Side-chain changes in a nanobody modelled against a BON domain protein

The target was a BON domain protein from Rosistilla, possibly a single domain of a longer chain, with the sequence MITETFATQIDNEPLQIRVDSVIRQHPHLRGMGIRPHAEGQNVVLSGTVRSYFIKQMAQEAVRSVPGADRVDNQIEVHW

The starting binder was a nanobody (VHH) of 113 residues, with the sequence EVQLVESGGGVVQPGGSLRLSCVASRIIVSDHDMAWYRQTPGNQRDWLATIPKSGITEYADSVKGRFTVSRDNAKNTVYLQMNSLRPEDTALYYCRDLTTDYWGQGTLVTVSS

This is the structural model for those sequences.
């Protein structure tokens, strides 16, 4: 039996709310100006960050969200 | 810190109406995306409605046409007007500030004959 890690999700919650929450709650991503946009099962990430590490972290965080089948990472890196 | 206090819950007969209030402090509700959720015993929390700072209010299919979300900026308050209540609407109702990801304590609604 799979543990309740996925069972804490709110099944009918729109994907936009879920991806916004993941970014806002993430200790390394919150406050960085990262803007997720959900359309269907696709998420587009935009914004400007200071490192490729942050850009990759944002993609990994959103990829973990159920219902986010595709992530299009358009975040720009400006040092 | 953000504080959200729900009120207006109570016992009501099927077919009745209630208006729930969510009073906010330390934020200005007109600048935030706000939402209502509910939870029944033994079940996951359900999303009911979103009132964004700009744009169109959204509703879950289960409550569309019966529930209306609104806000009063002068009172820094978000409302959930619940009409045509059914026993299945019995739950603990929560207000959530989606912008800061804070939750209220919940207010209990019981729909019972």
């Amino acid at each position: 039996m799979i543990t309740e890690t996925f069972a804490t999700q709110i099944d009918n919650e729109p994907l936009q709310i879920r991806v916004d929450s993941v970014i806002r709650q993430h200790p390394h991503l919150r406050g960085m100006g990262i803007r997720p946009h959900a359309e269907g099962q696709n998420v587009v990430l935009s914004g400007t960050v200071r490192s490729y590490f942050i850009k990759q972290m944002a993609q990994e965080a959103v990829r973990s969200v159920p219902g986010a089948d595709r992530v299009d990472n358009q975040i720009e890196v400006h040092w | 810190e953000v504080q959200l206090v729900e009120s207006g819950g109570g016992v009501v007969q099927p077919g009745g109406s209630l208006r729930l209030s969510c009073v906010a402090s330390r934020i200005i509700v007109s600048d935030h995306d706000m939402a209502w959720y509910r939870q029944t015993p033994g079940n996951q929390r359900d999303w009911l409605a979103t009132i964004p700072k700009s744009g169109i209010t959204e509703y879950a299919d289960s409550v569309k046409g019966r529930f209306t979300v609104s806000r009063d900026n002068a009172k820094n308050t978000v409302y959930l007007q619940m009409n045509s209540l059914r026993p299945e609407d019995t739950a603990l109702y929560y207000c959530r500030d989606l912008t800061t990801d804070y939750w209220g304590q919940g207010t209990l609604v019981t729909v019972s004959s």

The site comprised the target's helical residues T8, Q9, Q16, I17, D20, S21, R24 and Q25 and the loop from I10 to P14. Residues are numbered sequentially along each chain, without an antibody numbering scheme. In the starting complex, the binder's framework covered the loop end of the site. Y37 lay against the target's I10 and E13 and hydrogen-bonded to E13, R45 rested on I10, and W47 spanned N12, E13, P14 and I17, with a backbone hydrogen bond to N12. From CDR3, R96 paired with the target's E13, while L98 and D101 reached along the helix from I17 to Q25.

All structures here were predicted, and every statement about binding rests on a computed assessment of those interfaces, with nothing measured. Each mutant was made from, and compared with, the best design so far, called the parent. Mutations always refer to the binder.

The first mutant combined L98D and D101E in CDR3. L98 had rested on the target's I17 and made a backbone hydrogen bond to R24, and D101 had hydrogen-bonded to S21 and Q25. The mutant ranked far worse, and the model could not place it reliably on the target. A carboxylate beside the hydrophobic I17 would plausibly be costly, but the longer side chain at 101 may also have contributed.

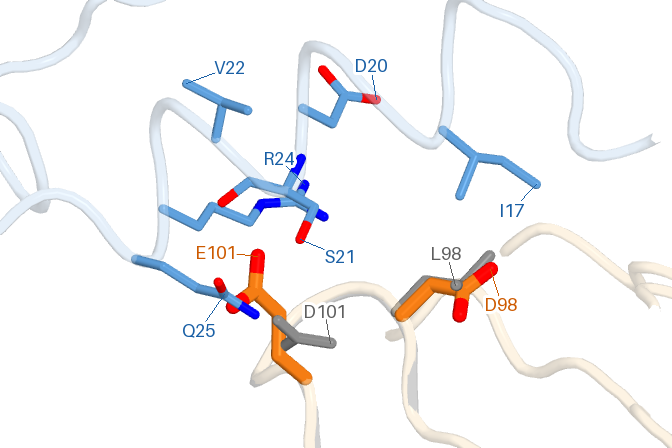
L98D and D101E laid onto the parent's pose near the target's I17, S21, R24 and Q25, with old side chains in gray, new ones in orange and target residues in blue. Throughout, dashed lines are the polar contacts of just the one model drawn; a bond that most other predictions lack is treated as absent in the text.

T99N altered a CDR3 threonine that only grazed the target's R24. The ranking was essentially unchanged, and the parent was kept. N99 made a backbone hydrogen bond to R24, but a bond through the backbone need not depend on a particular side chain, and it brought no evident benefit.

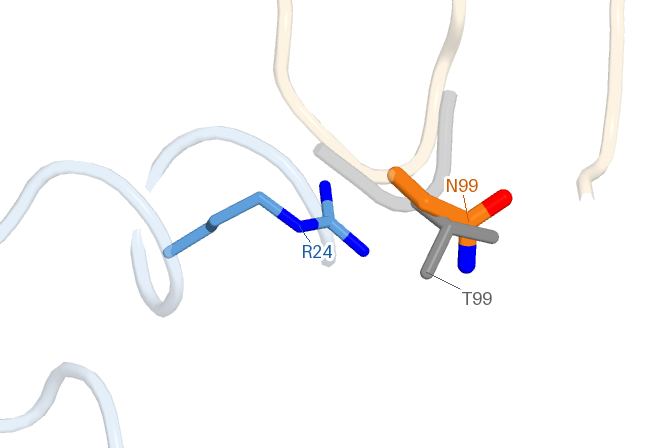
T99N beside the target's R24.

R96K exchanged the arginine that formed a salt bridge with the target's E13 for lysine. By the model, this mutant was less likely to bind, and its position on the target was uncertain. Lysine keeps the charge but has a shorter reach and fewer hydrogen-bond donors, which may have mattered in this parent, where no residue of CDR2 had a firm hold on the target.

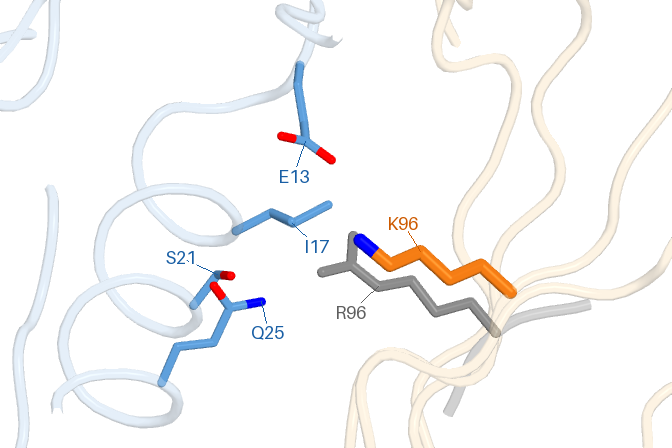
R96K with the target's E13, I17, S21 and Q25.

Next, E58Y in CDR2 was paired with D101Q. E58 had brushed the target's P14, and D101 had bonded to S21 and Q25. The result was expected to be a much weaker binder, and no dependable binding geometry emerged. Glutamine, like the earlier glutamate, lengthened the side chain at 101 and could have upset a close polar fit, although the bulky tyrosine could equally have been responsible.

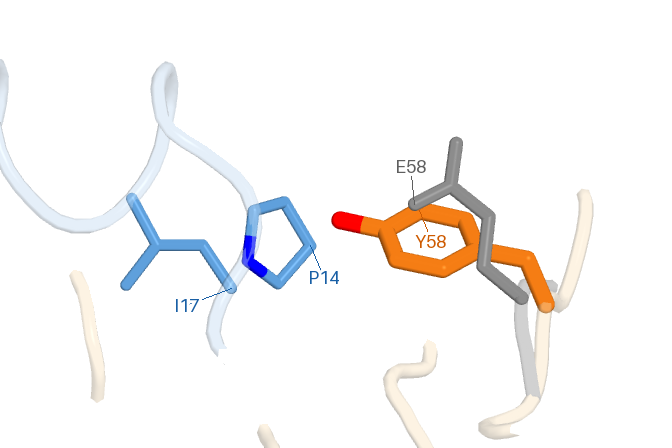
E58Y laid onto the parent's pose near the target's P14 and I17.

P52W placed tryptophan at a CDR2 position where proline had made no consistent contact. This mutant ranked better and became the parent. W52 lay against the target's Q16 and I17, suggesting that the broad indole ring reached helix surface that proline had left uncovered. Since it was the only mutation, the gain could be assigned to it.

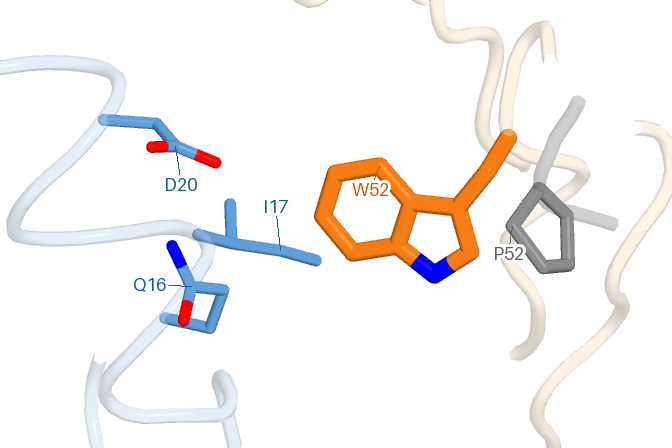
P52W beside the target's Q16, I17 and D20.

On the W52 parent, D33Y was introduced together with T50I. D33, in CDR1, had formed a salt bridge with the target's R24 while lying near the like-charged D20, and T50, in CDR2, had only just reached I17. The pair ranked worse. I50 settled against I17, but W52 lost its own contact there, and Y33 merely skimmed D20, with no bridge to R24. The lost charge pair was one likely cause, and crowding of the tryptophan by the larger side chains was another.

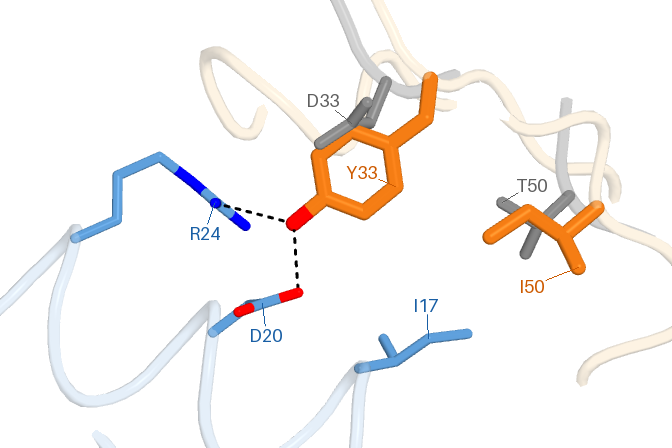
D33Y and T50I with the target's I17, D20 and R24.

Another mutant carried D33W and D101N, replacing both the aspartate that bridged to the target's R24 and the one that, in this parent, hydrogen-bonded to Q25. It was much less likely to bind according to the model, which found no convincing placement for it. Tryptophan could not reproduce the charge pair with R24, though this mutant alone could not separate that loss from the effect of N101.

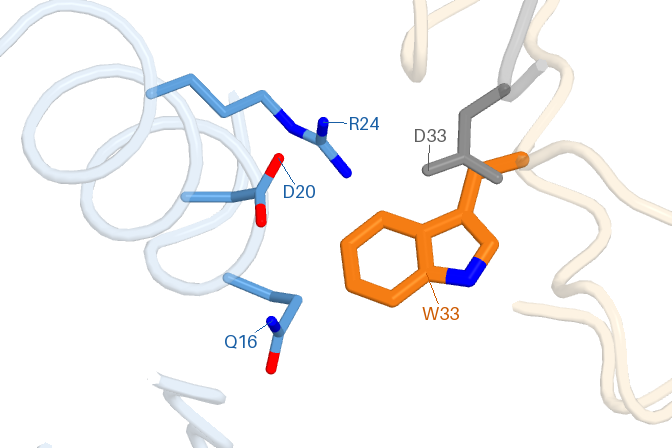
D33W near the target's Q16, D20 and R24.

L98R and D101T returned to the CDR3 residues that lay on the target's I17 and bonded to Q25, respectively. This combination ranked far below the parent and yielded no trustworthy complex. Arginine would bring a positive charge to a hydrophobic contact close to the target's own R24, while the short, branched threonine might fail to reach Q25. Either could account for the decline.

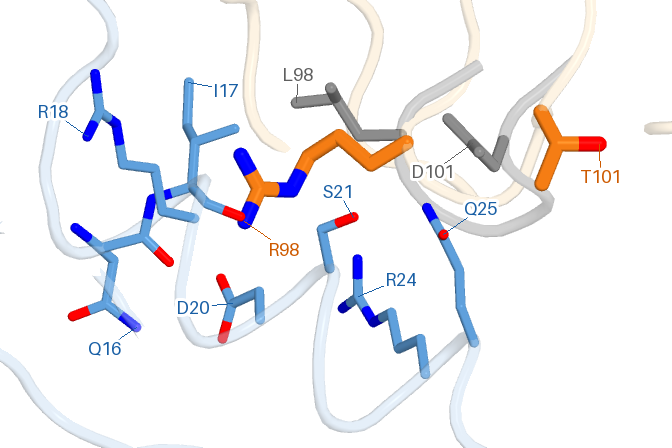
L98R and D101T laid onto the parent's pose near the target's I17, D20, S21, R24 and Q25.

D33V changed only the aspartate lying between the target's D20 and R24. A far weaker binder was predicted, again without a settled orientation. Valine would have relieved any repulsion from D20 and added little bulk, so the result implied that the attraction to R24 was worth more than that relief. It also suggested that losing D33 could have been enough to harm the tyrosine and tryptophan mutants.

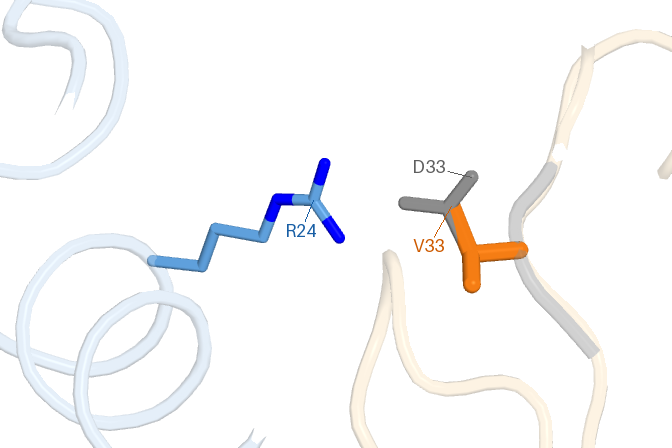
D33V laid onto the parent's pose near the target's R24.

W52F, at the residue covering the target's Q16 and I17, was combined with T99K, at the edge of R24. The mutant ranked below the parent. F52 kept no steady contact, and the D33 salt bridge to R24 disappeared, although K99 made a backbone hydrogen bond to R24 and D101 regained its bond to S21. The smaller ring apparently fell short of the helix, and the lysine's charge may also have disturbed R24.

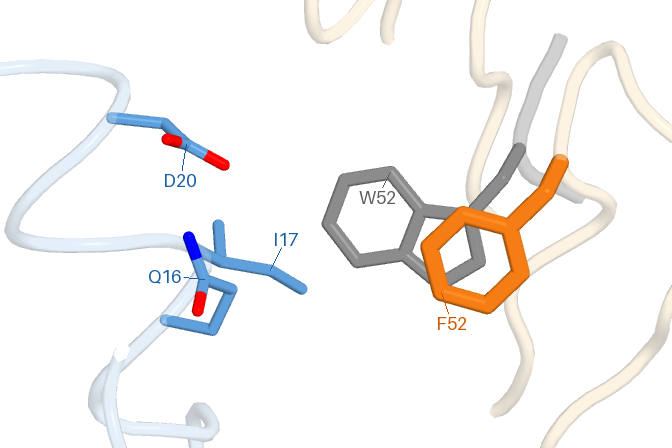
W52F with the target's Q16, I17 and D20.

S30R altered a CDR1 serine with no regular target contact, and was accompanied by D101N at the residue bonded to Q25. The model rated this mutant more likely to bind, and both mutations were carried forward. R30 found no lasting partner, whereas N101 preserved the hydrogen bond and also lay closely against Q25. An amide of the same length as aspartate may suit this uncharged neighbour, but both mutations also made the binder more positive toward an acidic target, and neither was tested alone. Evidently N101 could be accommodated, which pointed to D33W as the main liability in their earlier pairing.

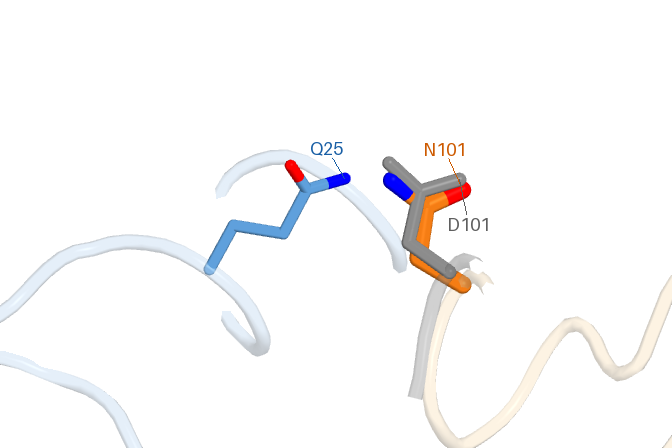
D101N beside the target's Q25.

The next mutant, T50V with T99N, replaced threonines that had lightly touched the target's I17 and R24, respectively. It was expected to bind more strongly and became the new parent. V50 now sat against I17, while N99 remained marginal to R24. Because T99N had made no difference on an earlier parent, valine was the likelier source of the gain. It exchanges a hydroxyl for a methyl group with little change in size and, unlike the larger isoleucine in the D33Y mutant, it left W52 in contact with I17.

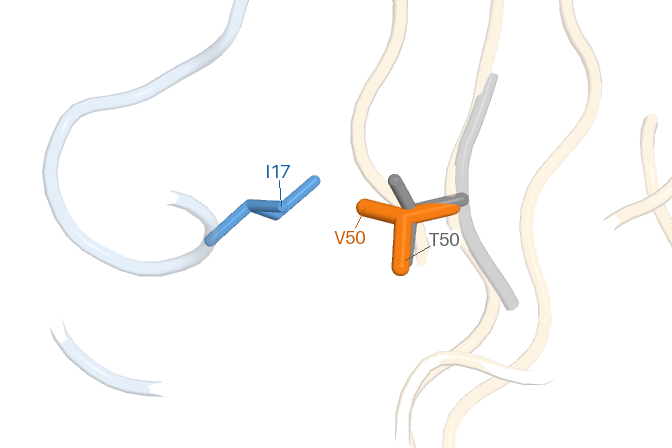
T50V beside the target's I17.

W52Y and L98M then changed two residues flanking the target's I17, of which W52 also covered Q16 and L98 made the backbone bond to R24. The ranking fell sharply. Y52 had only glancing contact with P14, Q16 and I17, and M98 stayed on I17 but lost the bond to R24. A new contact between the binder's E58 and P14 did not compensate. As with phenylalanine, a single ring seemed a poor substitute for the indole, although the flexible methionine may have shared the responsibility.

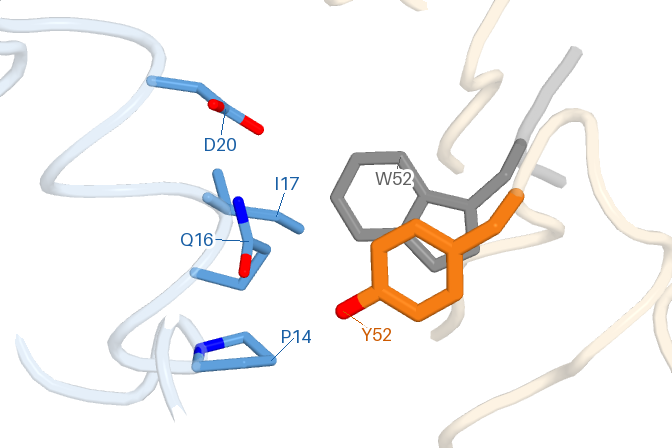
W52Y with the target's P14, Q16, I17 and D20.

In N99Q with N101G, the residue grazing the target's R24 was lengthened and the side chain resting on Q25 was removed. This mutant was predicted to be a much weaker binder. Q99 and G101 each made only faint contact with R24, position 101 no longer engaged Q25, and the D33 salt bridge was lost. Glycine may have loosened CDR3 as well as removing a contact, but an effect of the longer Q99 on R24 could not be excluded.

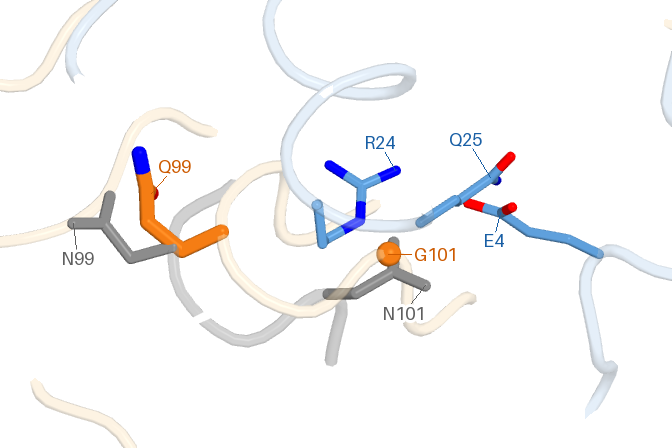
N99Q and N101G with the target's E4, R24 and Q25.

K53S shortened a CDR2 lysine that had no persistent contact with the target. It ranked level with the parent and was not adopted. Serine made no steady contact either, consistent with a position outside the interface.

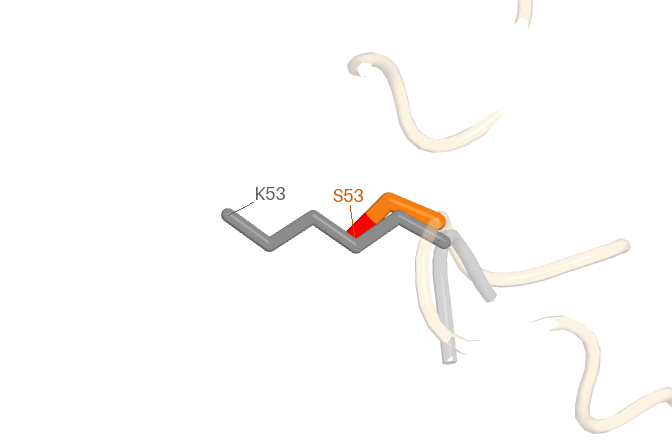
K53S, with no target residue close enough to be drawn.

L98V trimmed the leucine that lay on the target's I17 and bonded through its backbone to R24. By the model, binding became far less likely. V98 still contacted I17, but the bond to R24 was gone, as it had been with methionine. Hydrophobicity alone was therefore insufficient here. Leucine's length and branching probably let it meet I17 while holding the CDR3 backbone in a suitable position.

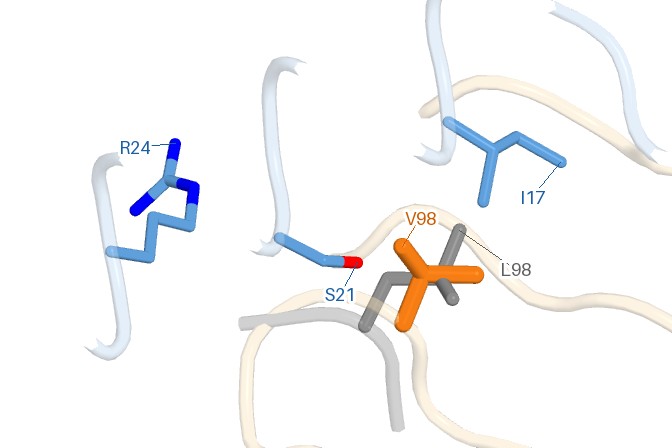
L98V with the target's I17, S21 and R24.

K53S was then combined with R96K, changing the non-contacting lysine and the arginine paired with the target's E13. The expected binding was about the same, and the parent remained. Neither S53 nor K96 held a steady contact, so the salt bridge was lost without a clear penalty. This differed from R96K in the starting design, perhaps because the added contacts along the helix had reduced the dependence on E13.

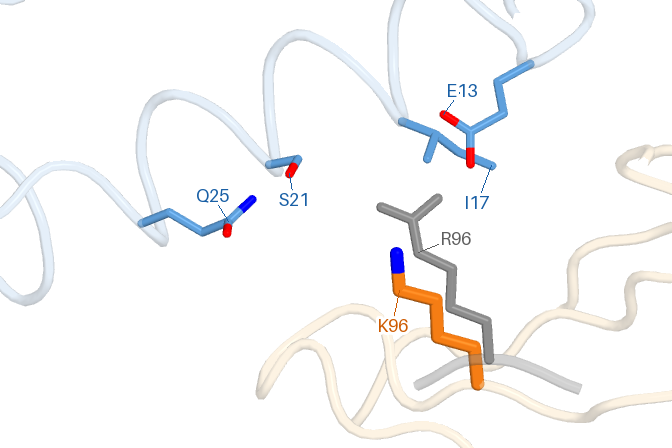
R96K in the K53S double mutant, with the target's E13, I17, S21 and Q25.

R96K was also paired with T100D, again replacing the partner of E13, this time alongside a CDR3 threonine with no stable contact. The ranking showed no appreciable change, and neither mutation was retained. K96 and D100 both stayed out of regular contact with the target, supporting the inference that this parent could spare the bridge.

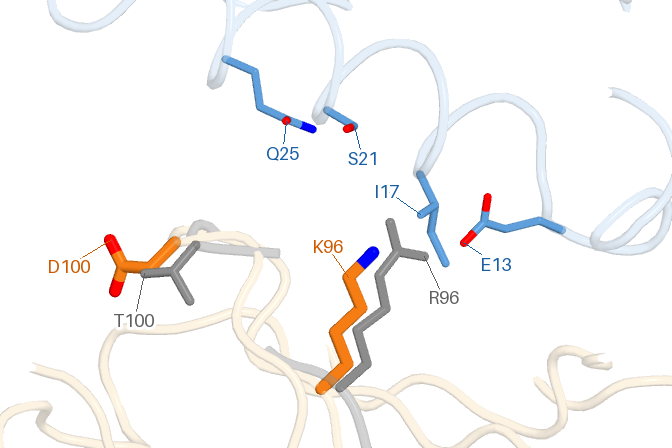
R96K and T100D with the target's E13, I17, S21 and Q25.

The best design overall was the parent carrying S30R, T50V, P52W, T99N and D101N. It ranked far better than the starting design, although its interface was predicted with only moderate confidence. Its sequence was EVQLVESGGGVVQPGGSLRLSCVASRIIVRDHDMAWYRQTPGNQRDWLAVIWKSGITEYADSVKGRFTVSRDNAKNTVYLQMNSLRPEDTALYYCRDLNTNYWGQGTLVTVSS

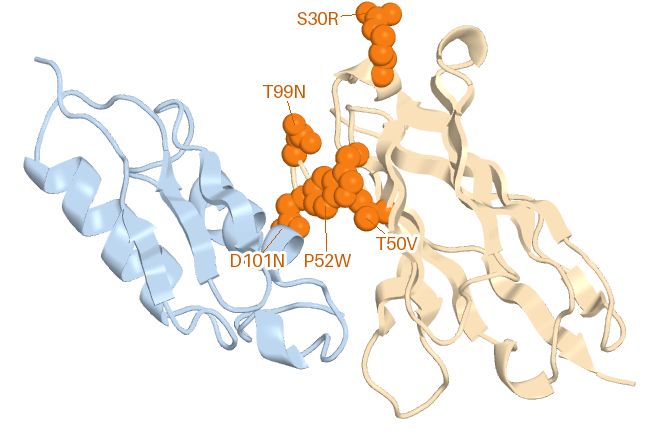
The final complex, with the target in pale blue, the binder in pale orange and the side chains that differ from the start as orange spheres.

Taken together, the predictions favored a binder that surrounded the target's I17 with well-fitted hydrophobic side chains: tryptophan at 52, which also covered Q16, leucine at 98, with its backbone bonded to R24, and probably valine at 50. They favored aspartate at 33 to pair with R24, despite the nearby D20, and a short polar residue at 101 against Q25, with asparagine in the best design. At the other end of the site, the binder's Y37 and W47 covered the loop from I10 to P14 and Q44 bonded to the backbone of Q9, but these positions were never varied. Arginine at 96 was the safer partner for E13, although it mattered little in the improved design, and positions 53 and 100 appeared tolerant. The clearest changes to avoid, by the model, were removing the acid at 33 and shortening the leucine at 98. Smaller rings at 52, charged residues or methionine at 98, and longer, branched or absent side chains at 101 were also disfavored, though only on the evidence of double mutants.